User: Which surface of the target does this minibinder cover? The target is an EfeO-type cupredoxin-like domain-containing protein from a Chthonomonadales bacterium.

Target sequence: MARDSVTVTALAASGGVAEPAGTTIAPANGATIPAGGSTRRLIIRVTNTHGADHAVVVKAGANPPAFRQGLGDLSITVPATSGVRYLTLESARFVQADGAIWLDFETGMTGKVMAFQLPDGV

Starting binder: SSKEYEEALKILKAIVDEGPTEENKNRAREYLKKPGSAEYLAEAFRKIVKERGKEGKYKAYVEIFEIVVKTPGISNEIIDQFLEILIQLQNN

Co-folded model of the target and the binder:
């Protein structure tokens, strides 16, 4: 079963950007964010609309030191009902072989995922 | 209070008018450690964006947003306000 793709919205000075609707969370699928091989300046926004707190897991990627399944994963709790979490990733350890970032969602979670790319700073 | 709002304006004007130097950004980071400061900073940000517009300033606004989103303890409602302003500016 393929992961749901999340559109990466560029926050650039020009070029008009549609307001993102977000990707619906489907825990059976998880999500993939086509980050182009970099976590640099990537902002992820996750919402939880289910009545219970739920974990979101940023999966360890192809880069060391992920020597075992789940080692190097980042687990974040998103509060119930109207919970929101912004995620910034300071490590390349989450970059998959195809350059994407993978998210897993706890069974039962409902909500949306959005991703934004900030322009190069100085 | 108007004193906190004026301090927030001063901090943001430094970043926007003088540039997002590490010194100017660090002042914002330190300011955001104060309880309740993020609300004043959001109000100040909205005013400055209205006054300065997008031309030549968008990079500085994005740097301000990055500081906010990376600061622990700031409510998501406030972070959303900054993001909404950036999206609206792109569409104008």

Advisor: It covers a strand surface bearing target Ile43, Arg45, Val84, Tyr86 and Phe116, plus nearby loops, including parts of Ala10 to Glu19 and Leu118 to Val122. Binder helices 4 and 5 make the contacts. Every structure and effect on binding here comes from computation, not experiment.

Each trial modifies the best design so far, called the reference, and only an improved design replaces it.

User: Trial 1 makes V62A, N76P and I79K. Binder Val62 touches target Leu118 and Pro119, Asn76 hydrogen-bonds to target Val84's backbone, and Ile79 rests on target Tyr86. What happens?

Advisor: Together they are predicted to impair binding severely. No reliable pose emerges, so the responsible substitution is unclear.

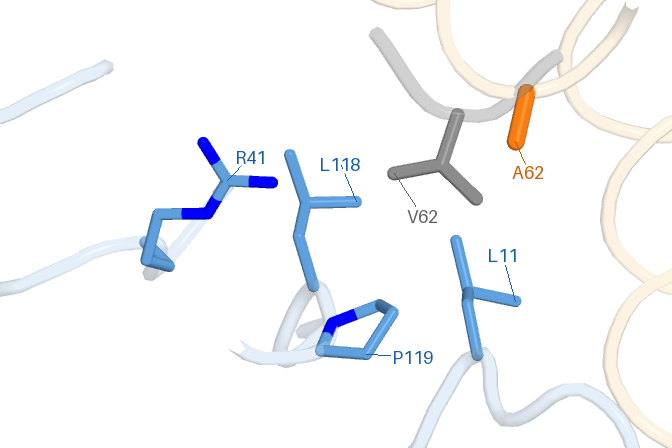
V62A overlaid on the reference pose, with the old side chain gray, the new one orange, and target Leu11, Arg41, Leu118 and Pro119 blue. These views use one predicted model apiece and draw its polar contacts as dashes; the discussion ignores those that don't recur across predictions.

User: Trial 2 pairs I79K with E66D. Binder Glu66 forms a salt bridge with target Arg41 and touches Leu118. How does that fare?

Advisor: The pair is predicted to improve binding, and both enter the reference. Asp66 keeps both contacts, Lys79 still meets target Tyr86, plausibly through its hydrocarbon stem, and binder Tyr58 gains target Leu11. The binder may sit more snugly, though neither substitution earns sole credit.

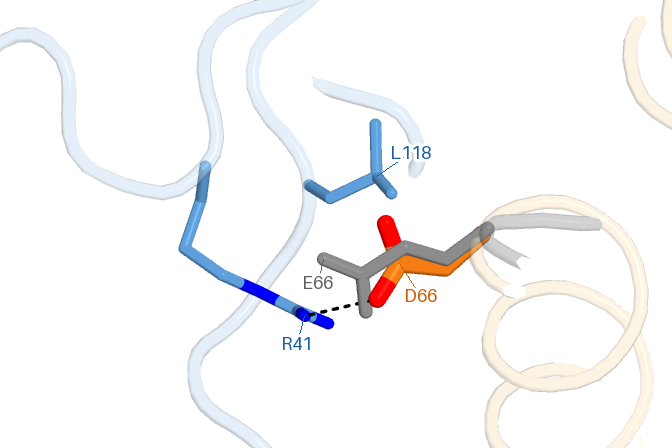
E66D beside target Arg41 and Leu118.

User: What about Y58F, E63D and Q90F in trial 3? Binder Tyr58 covers target Leu11 to Ala13, Glu63 pairs with target Arg41, and Gln90 hydrogen-bonds to the target backbone at Ala10 and Ala12.

Advisor: These are predicted to impair binding greatly. Asp63 keeps the salt bridge, but Phe58 retains only target Ala13. Phe90 makes a backbone hydrogen bond with target Val17, yet its ring cannot replace glutamine's amide bonds, a likely cost.

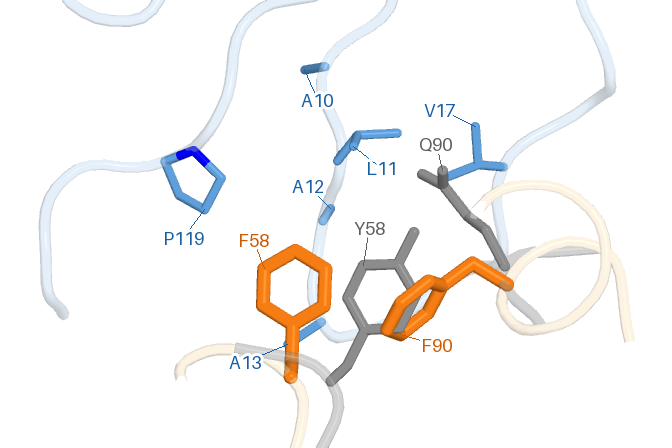
Q90F and Y58F near target Ala10 to Ala13 and Val17.

User: Trial 4 tries F65W and K79D. Binder Phe65 lies against target Leu11 and Ile43, and Lys79 against target Tyr86.

Advisor: They are predicted to impair binding sharply, leaving the binder's placement uncertain. Tryptophan may be too bulky, or aspartate too short and polar to cover the target's ring.

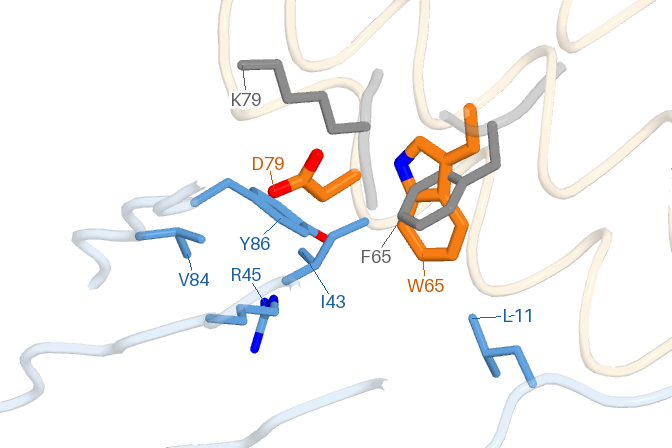
F65W and K79D overlaid on the reference pose, with target Leu11, Ile43 and Tyr86.

User: And trial 5, P20A with N91D? Binder Pro20, in a loop, has no lasting target contact, while Asn91 grazes target Val17, Ala18 and Glu19.

Advisor: This combination is predicted to impair binding. Ala20 stays off the interface, and Asp91 brushes only target Val17. Repulsion from target Glu19 is one possible cause.

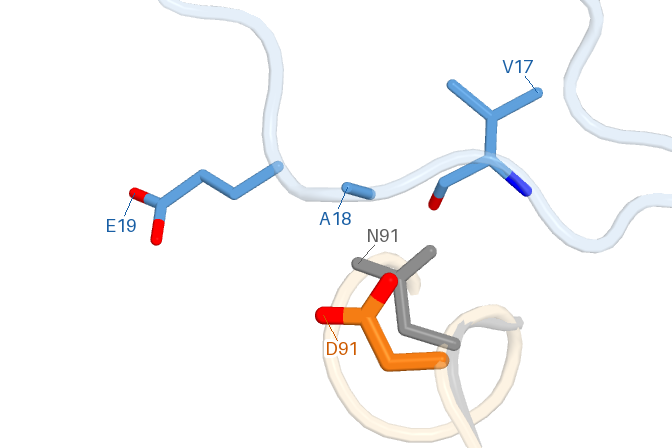
N91D beside target Val17, Ala18 and Glu19.

User: Trial 6 makes E63Q and D80L. Binder Glu63 pairs with target Arg41, while Asp80 forms a salt bridge with target Arg45 and hydrogen-bonds to Tyr86.

Advisor: Removing both charges is predicted to impair binding heavily. There is no dependable pose, but leucine can make neither of Asp80's polar interactions, which probably contributes.

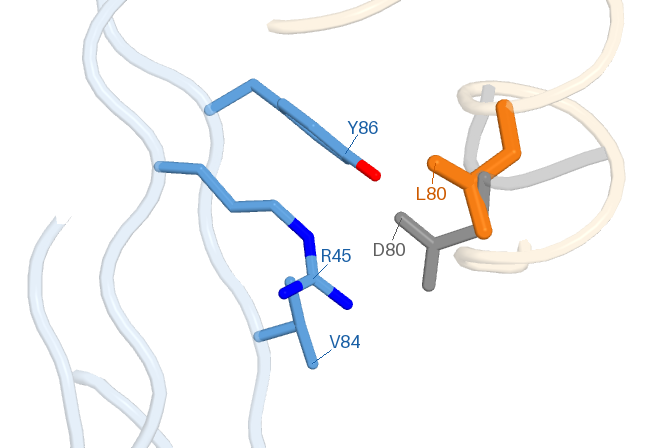
D80L with target Arg45, Val84 and Tyr86.

User: Trial 7 combines F65M, L83E and N91Q. Binder Phe65 touches target Leu11 and Ile43, Leu83 sits on target Tyr86 and Phe116, and Asn91 skims the target's Val17 loop.

Advisor: The set is predicted to impair binding severely, and the pose is unresolved. Placing a carboxylate against two aromatic rings is plausibly costly, although it is not tested alone.

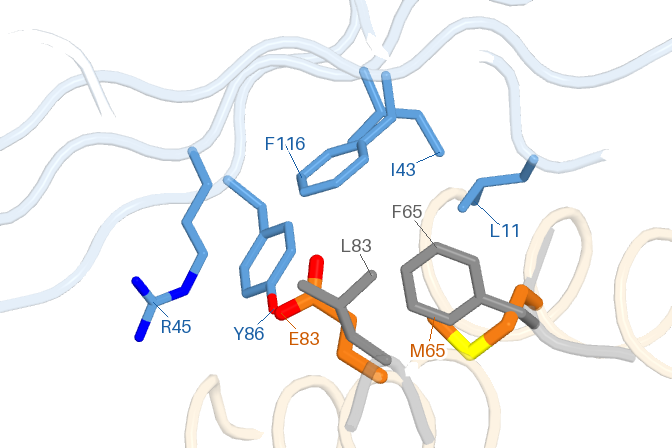
L83E and F65M overlaid on the reference pose, with target Leu11, Ile43, Tyr86 and Phe116.

User: How do N76I and Q90E do in trial 8? Both original binder residues hydrogen-bond to target backbone, Asn76 at Val84 and Gln90 at Ala10 and Ala12.

Advisor: They are predicted to impair binding greatly. Ile76 still touches target Val84, Glu90 meets target Gly16 and Val17, and binder Tyr58 gains target Gly15 and Gly16, but those hydrogen bonds vanish. Charged glutamate cannot donate to backbone carbonyls, which may explain part of the loss.

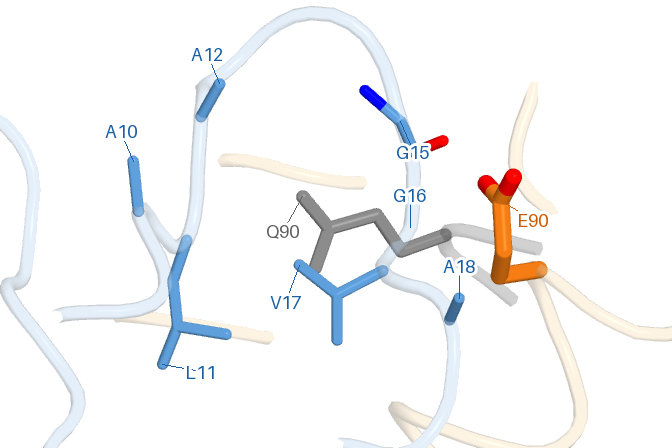
Q90E among target Ala10, Ala12, Gly16 and Val17.

User: Trial 9 makes K70S and D80A. Binder Lys70 touches target Thr88 near the similarly charged Arg41, and Asp80 engages target Arg45 and Tyr86.

Advisor: This pair is predicted to impair binding strongly, with no trustworthy pose. Losing Asp80's interactions probably outweighs any relief of repulsion.

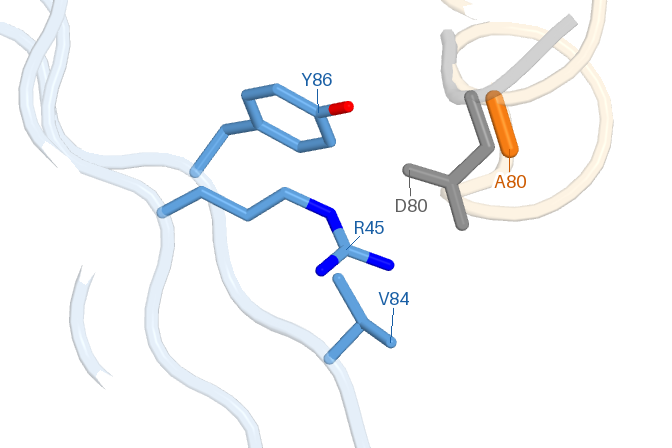
D80A overlaid on the reference pose, with target Arg45, Val84 and Tyr86.

User: Trial 10 uses P20Y and D80Q, changing the binder's noncontacting proline and the same partner of target Arg45 and Tyr86.

Advisor: These too are predicted to impair binding strongly, and placement is uncertain. Glutamine can hydrogen-bond but is neutral, suggesting that Asp80's charge or compact shape matters.

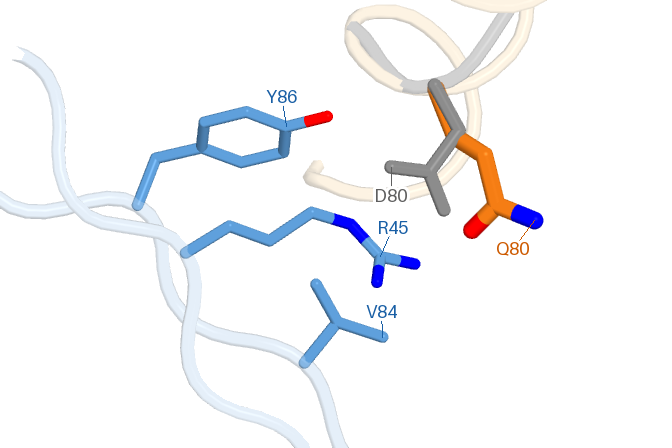
D80Q overlaid on the reference pose, near target Arg45 and Tyr86.

User: What of P20W and Y58Q in trial 11? Binder Pro20 has no steady partner, while Tyr58 lies along target Leu11 to Ala13.

Advisor: The two are predicted to impair binding by a wide margin. Trp20 only grazes target Gly121, Gln58 loses the loop, and binder Gln90 loses its bond to target Ala12. A ring at binder position 58 may help seat that loop.

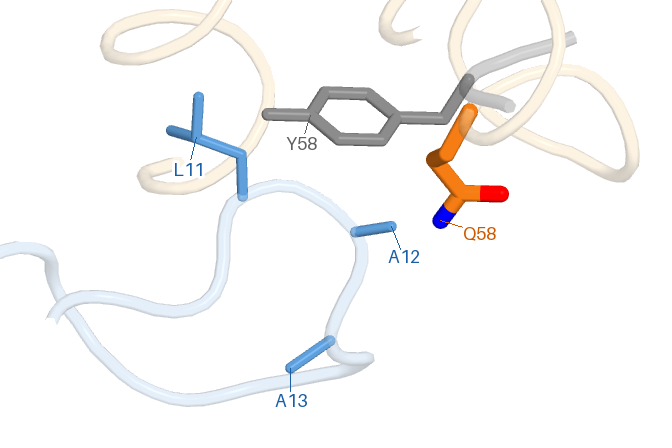
Y58Q beside target Leu11, Ala12 and Ala13.

User: Trial 12 makes Y58F and V62A. Binder Tyr58 covers that same loop, and Val62 touches target Leu118 and Pro119.

Advisor: Together they are predicted to improve binding, and both join the reference. Phe58 keeps the loop contacts, while Ala62 retains only target Pro119. Binder Lys59 now reaches Pro119 too, and Gln90 gains target Gly15. Smaller side chains may allow a closer fit. Both substitutions also occur in poorer designs, so their context matters.

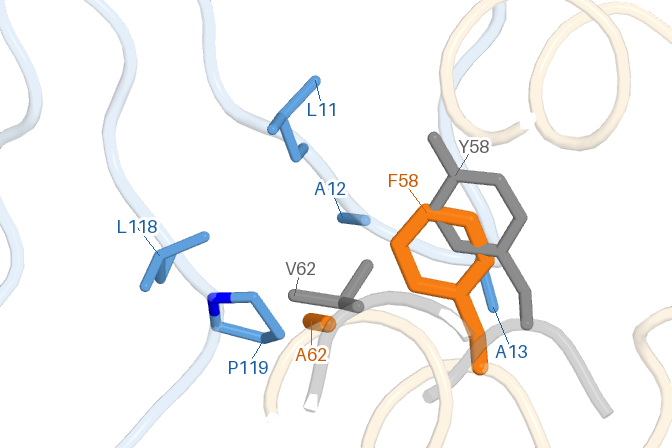
Y58F and V62A with target Leu11 to Ala13, Leu118 and Pro119.

User: Trial 13 tries F65V and N76K. Binder Phe65 now contacts target Ile43 and Leu118, and Asn76 bonds to target Val84's backbone.

Advisor: The substitutions are predicted to impair binding severely. No clear pose emerges, but valine may be too small to fill the ring's hydrophobic space.

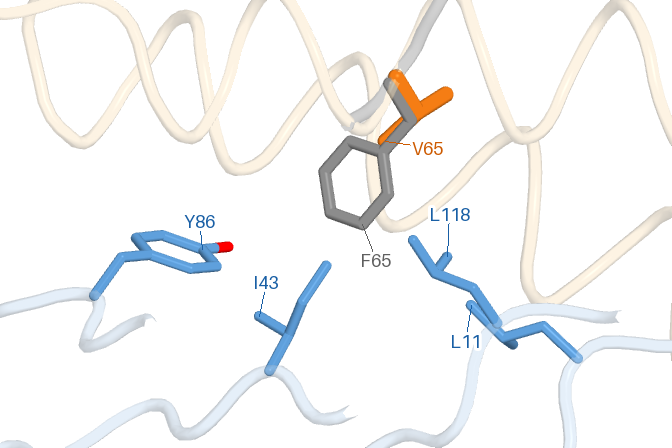
F65V overlaid on the reference pose, with target Leu11, Ile43, Tyr86 and Leu118.

User: And E63V with I87Y in trial 14? Binder Glu63 pairs with target Arg41, and Ile87 rests against target Glu19 and Phe116.

Advisor: That pairing is predicted to impair binding greatly. Tyrosine might crowd the site, though without a reliable pose this is tentative.

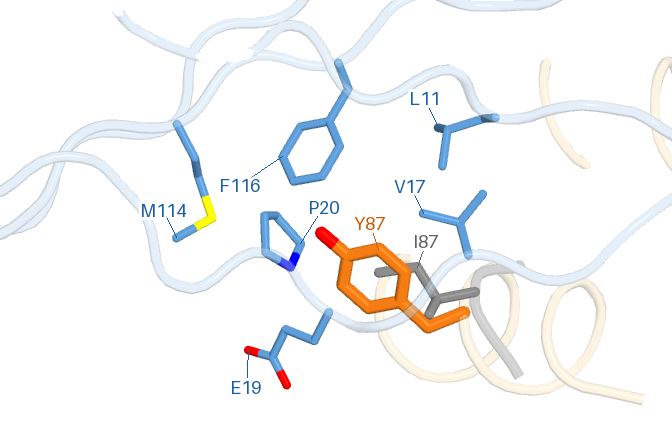
I87Y near target Val17, Glu19, Met114 and Phe116.

User: Trial 15 makes F58Y and D80E. Binder Phe58 covers target Leu11 to Ala13, and Asp80 holds target Arg45 and Tyr86.

Advisor: Though conservative, they are predicted to impair binding sharply. Both new residues keep those partners, but binder Gln90 loses target Gly15, and Asn91 loses a hydrogen bond to target Val17's backbone. The longer glutamate may shift helix 5, although the contacts hardly explain so large an effect.

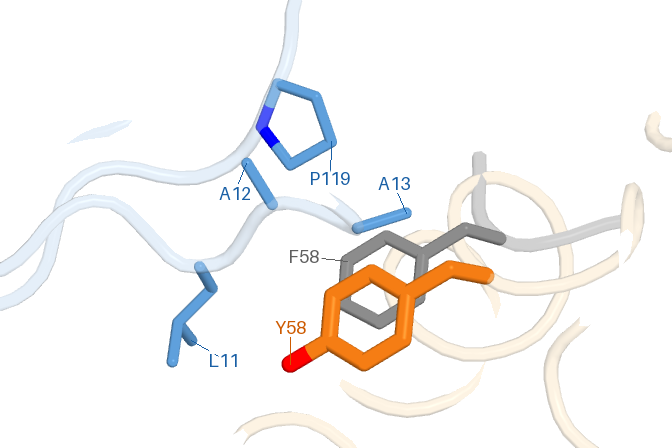
F58Y beside target Leu11 to Ala13 and Pro119.

User: Trial 16 combines F58M, K59R and F65R. Binder Phe58 meets the target's Leu11 loop, Lys59 target Pro119, and Phe65 target Ile43 and Leu118.

Advisor: This trio is predicted to impair binding heavily, and no convincing pose remains. Both rings are gone, and arginine at binder position 65 probably suits its nonpolar surroundings poorly.

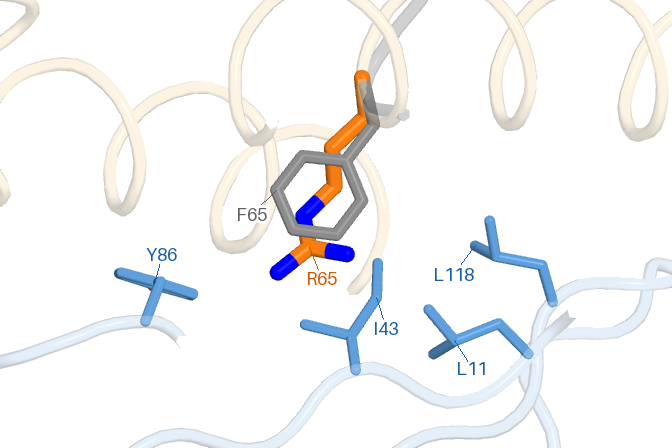
F65R overlaid on the reference pose, near target Ile43 and Leu118.

User: Trial 17 makes E63A, N76P and E84R. Binder Glu63 pairs with target Arg41, Asn76 bonds to target Val84's backbone, and binder Glu84 has no steady contact.

Advisor: These are predicted to improve binding, giving a new reference. Ala63 touches target Val122, Pro76 rests on target Val84 without the hydrogen bond, and Arg84 has no steady partner. Binder Asp80 adds packing against target Tyr86. Both salt bridges to target Arg41 disappear, as do binder Lys59's contact with Pro119 and Gln90's with Gly15. Nonpolar packing may compensate, or the reduced negative charge may help; no substitution is isolated.

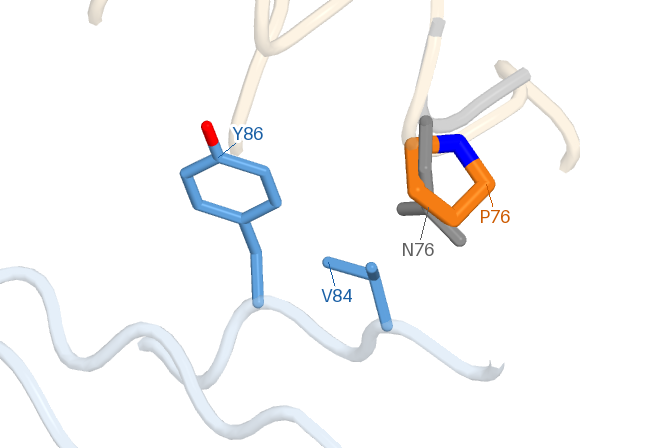
N76P beside target Val84 and Tyr86.

User: Trial 18 tries K54S, F58Y and K70Q. Binder Lys54, in a loop, brushes target Ala13, Phe58 covers target Leu11 to Ala13, and Lys70 touches target Thr88.

Advisor: The combination is predicted to impair binding severely. With the pose uncertain, contacts offer no explanation.

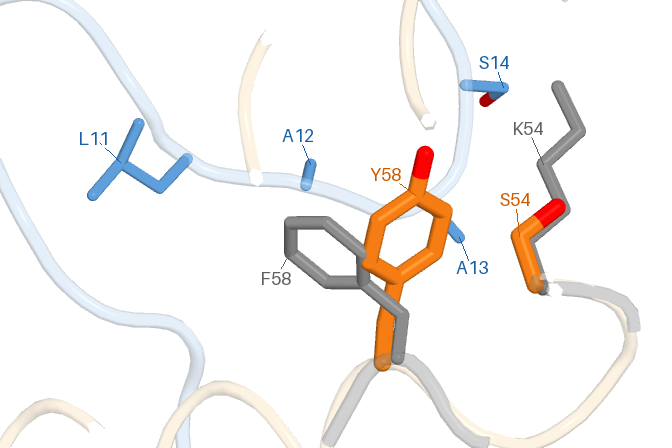
F58Y and K54S overlaid on the reference pose, with target Leu11 to Ser14.

User: Which design is best overall?

Advisor: The one from trial 17. Its substitutions, Y58F, V62A, E63A, E66D, N76P, I79K and E84R, are together predicted to improve binding greatly over the start, with a confidently modelled interface.

Final binder: SSKEYEEALKILKAIVDEGPTEENKNRAREYLKKPGSAEYLAEAFRKIVKERGKEGKFKAYAAIFDIVVKTPGISPEIKDQFLRILIQLQNN

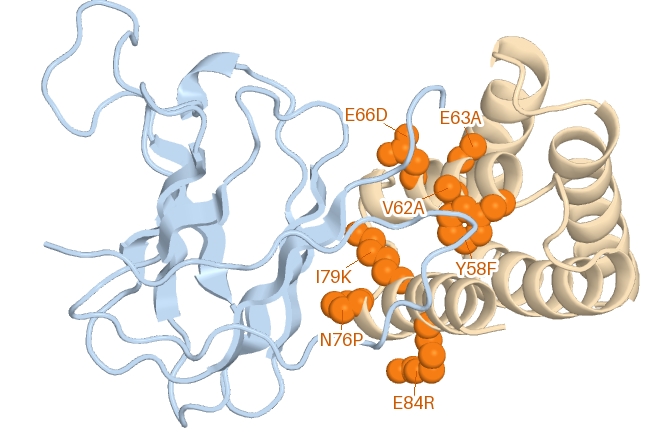
The whole final complex, with the target pale blue, the binder pale orange, and side chains that differ from the start as orange spheres.

User: What does this target want from a binder?

Advisor: The predictions favor a hydrophobic center with precisely placed polar groups, though each preference is inferred from combined substitutions.

On binder helix 5, they favor a short acid, Asp80, against target Arg45 and Tyr86, and an amide, Gln90, against the target backbone at Ala10 and Ala12. Aliphatic Leu83 covers target Tyr86 and Phe116, with Ile87 and neutral Asn91 beside the target's Val17 loop.

On helix 4, they favor Phe58 along target Leu11 to Ala13, hydrophobic Phe65 and Val69 over target Ile43, and small residues at binder positions 62 and 63 facing target Pro119 and Val122. Salt bridges to target Arg41 and the hydrogen bond to target Val84 appear dispensable.

The predictions argue against replacing binder Asp80, Gln90 or Phe65, removing the ring at binder position 58, adding bulk at 87, or placing acids at 79, 83 or 91.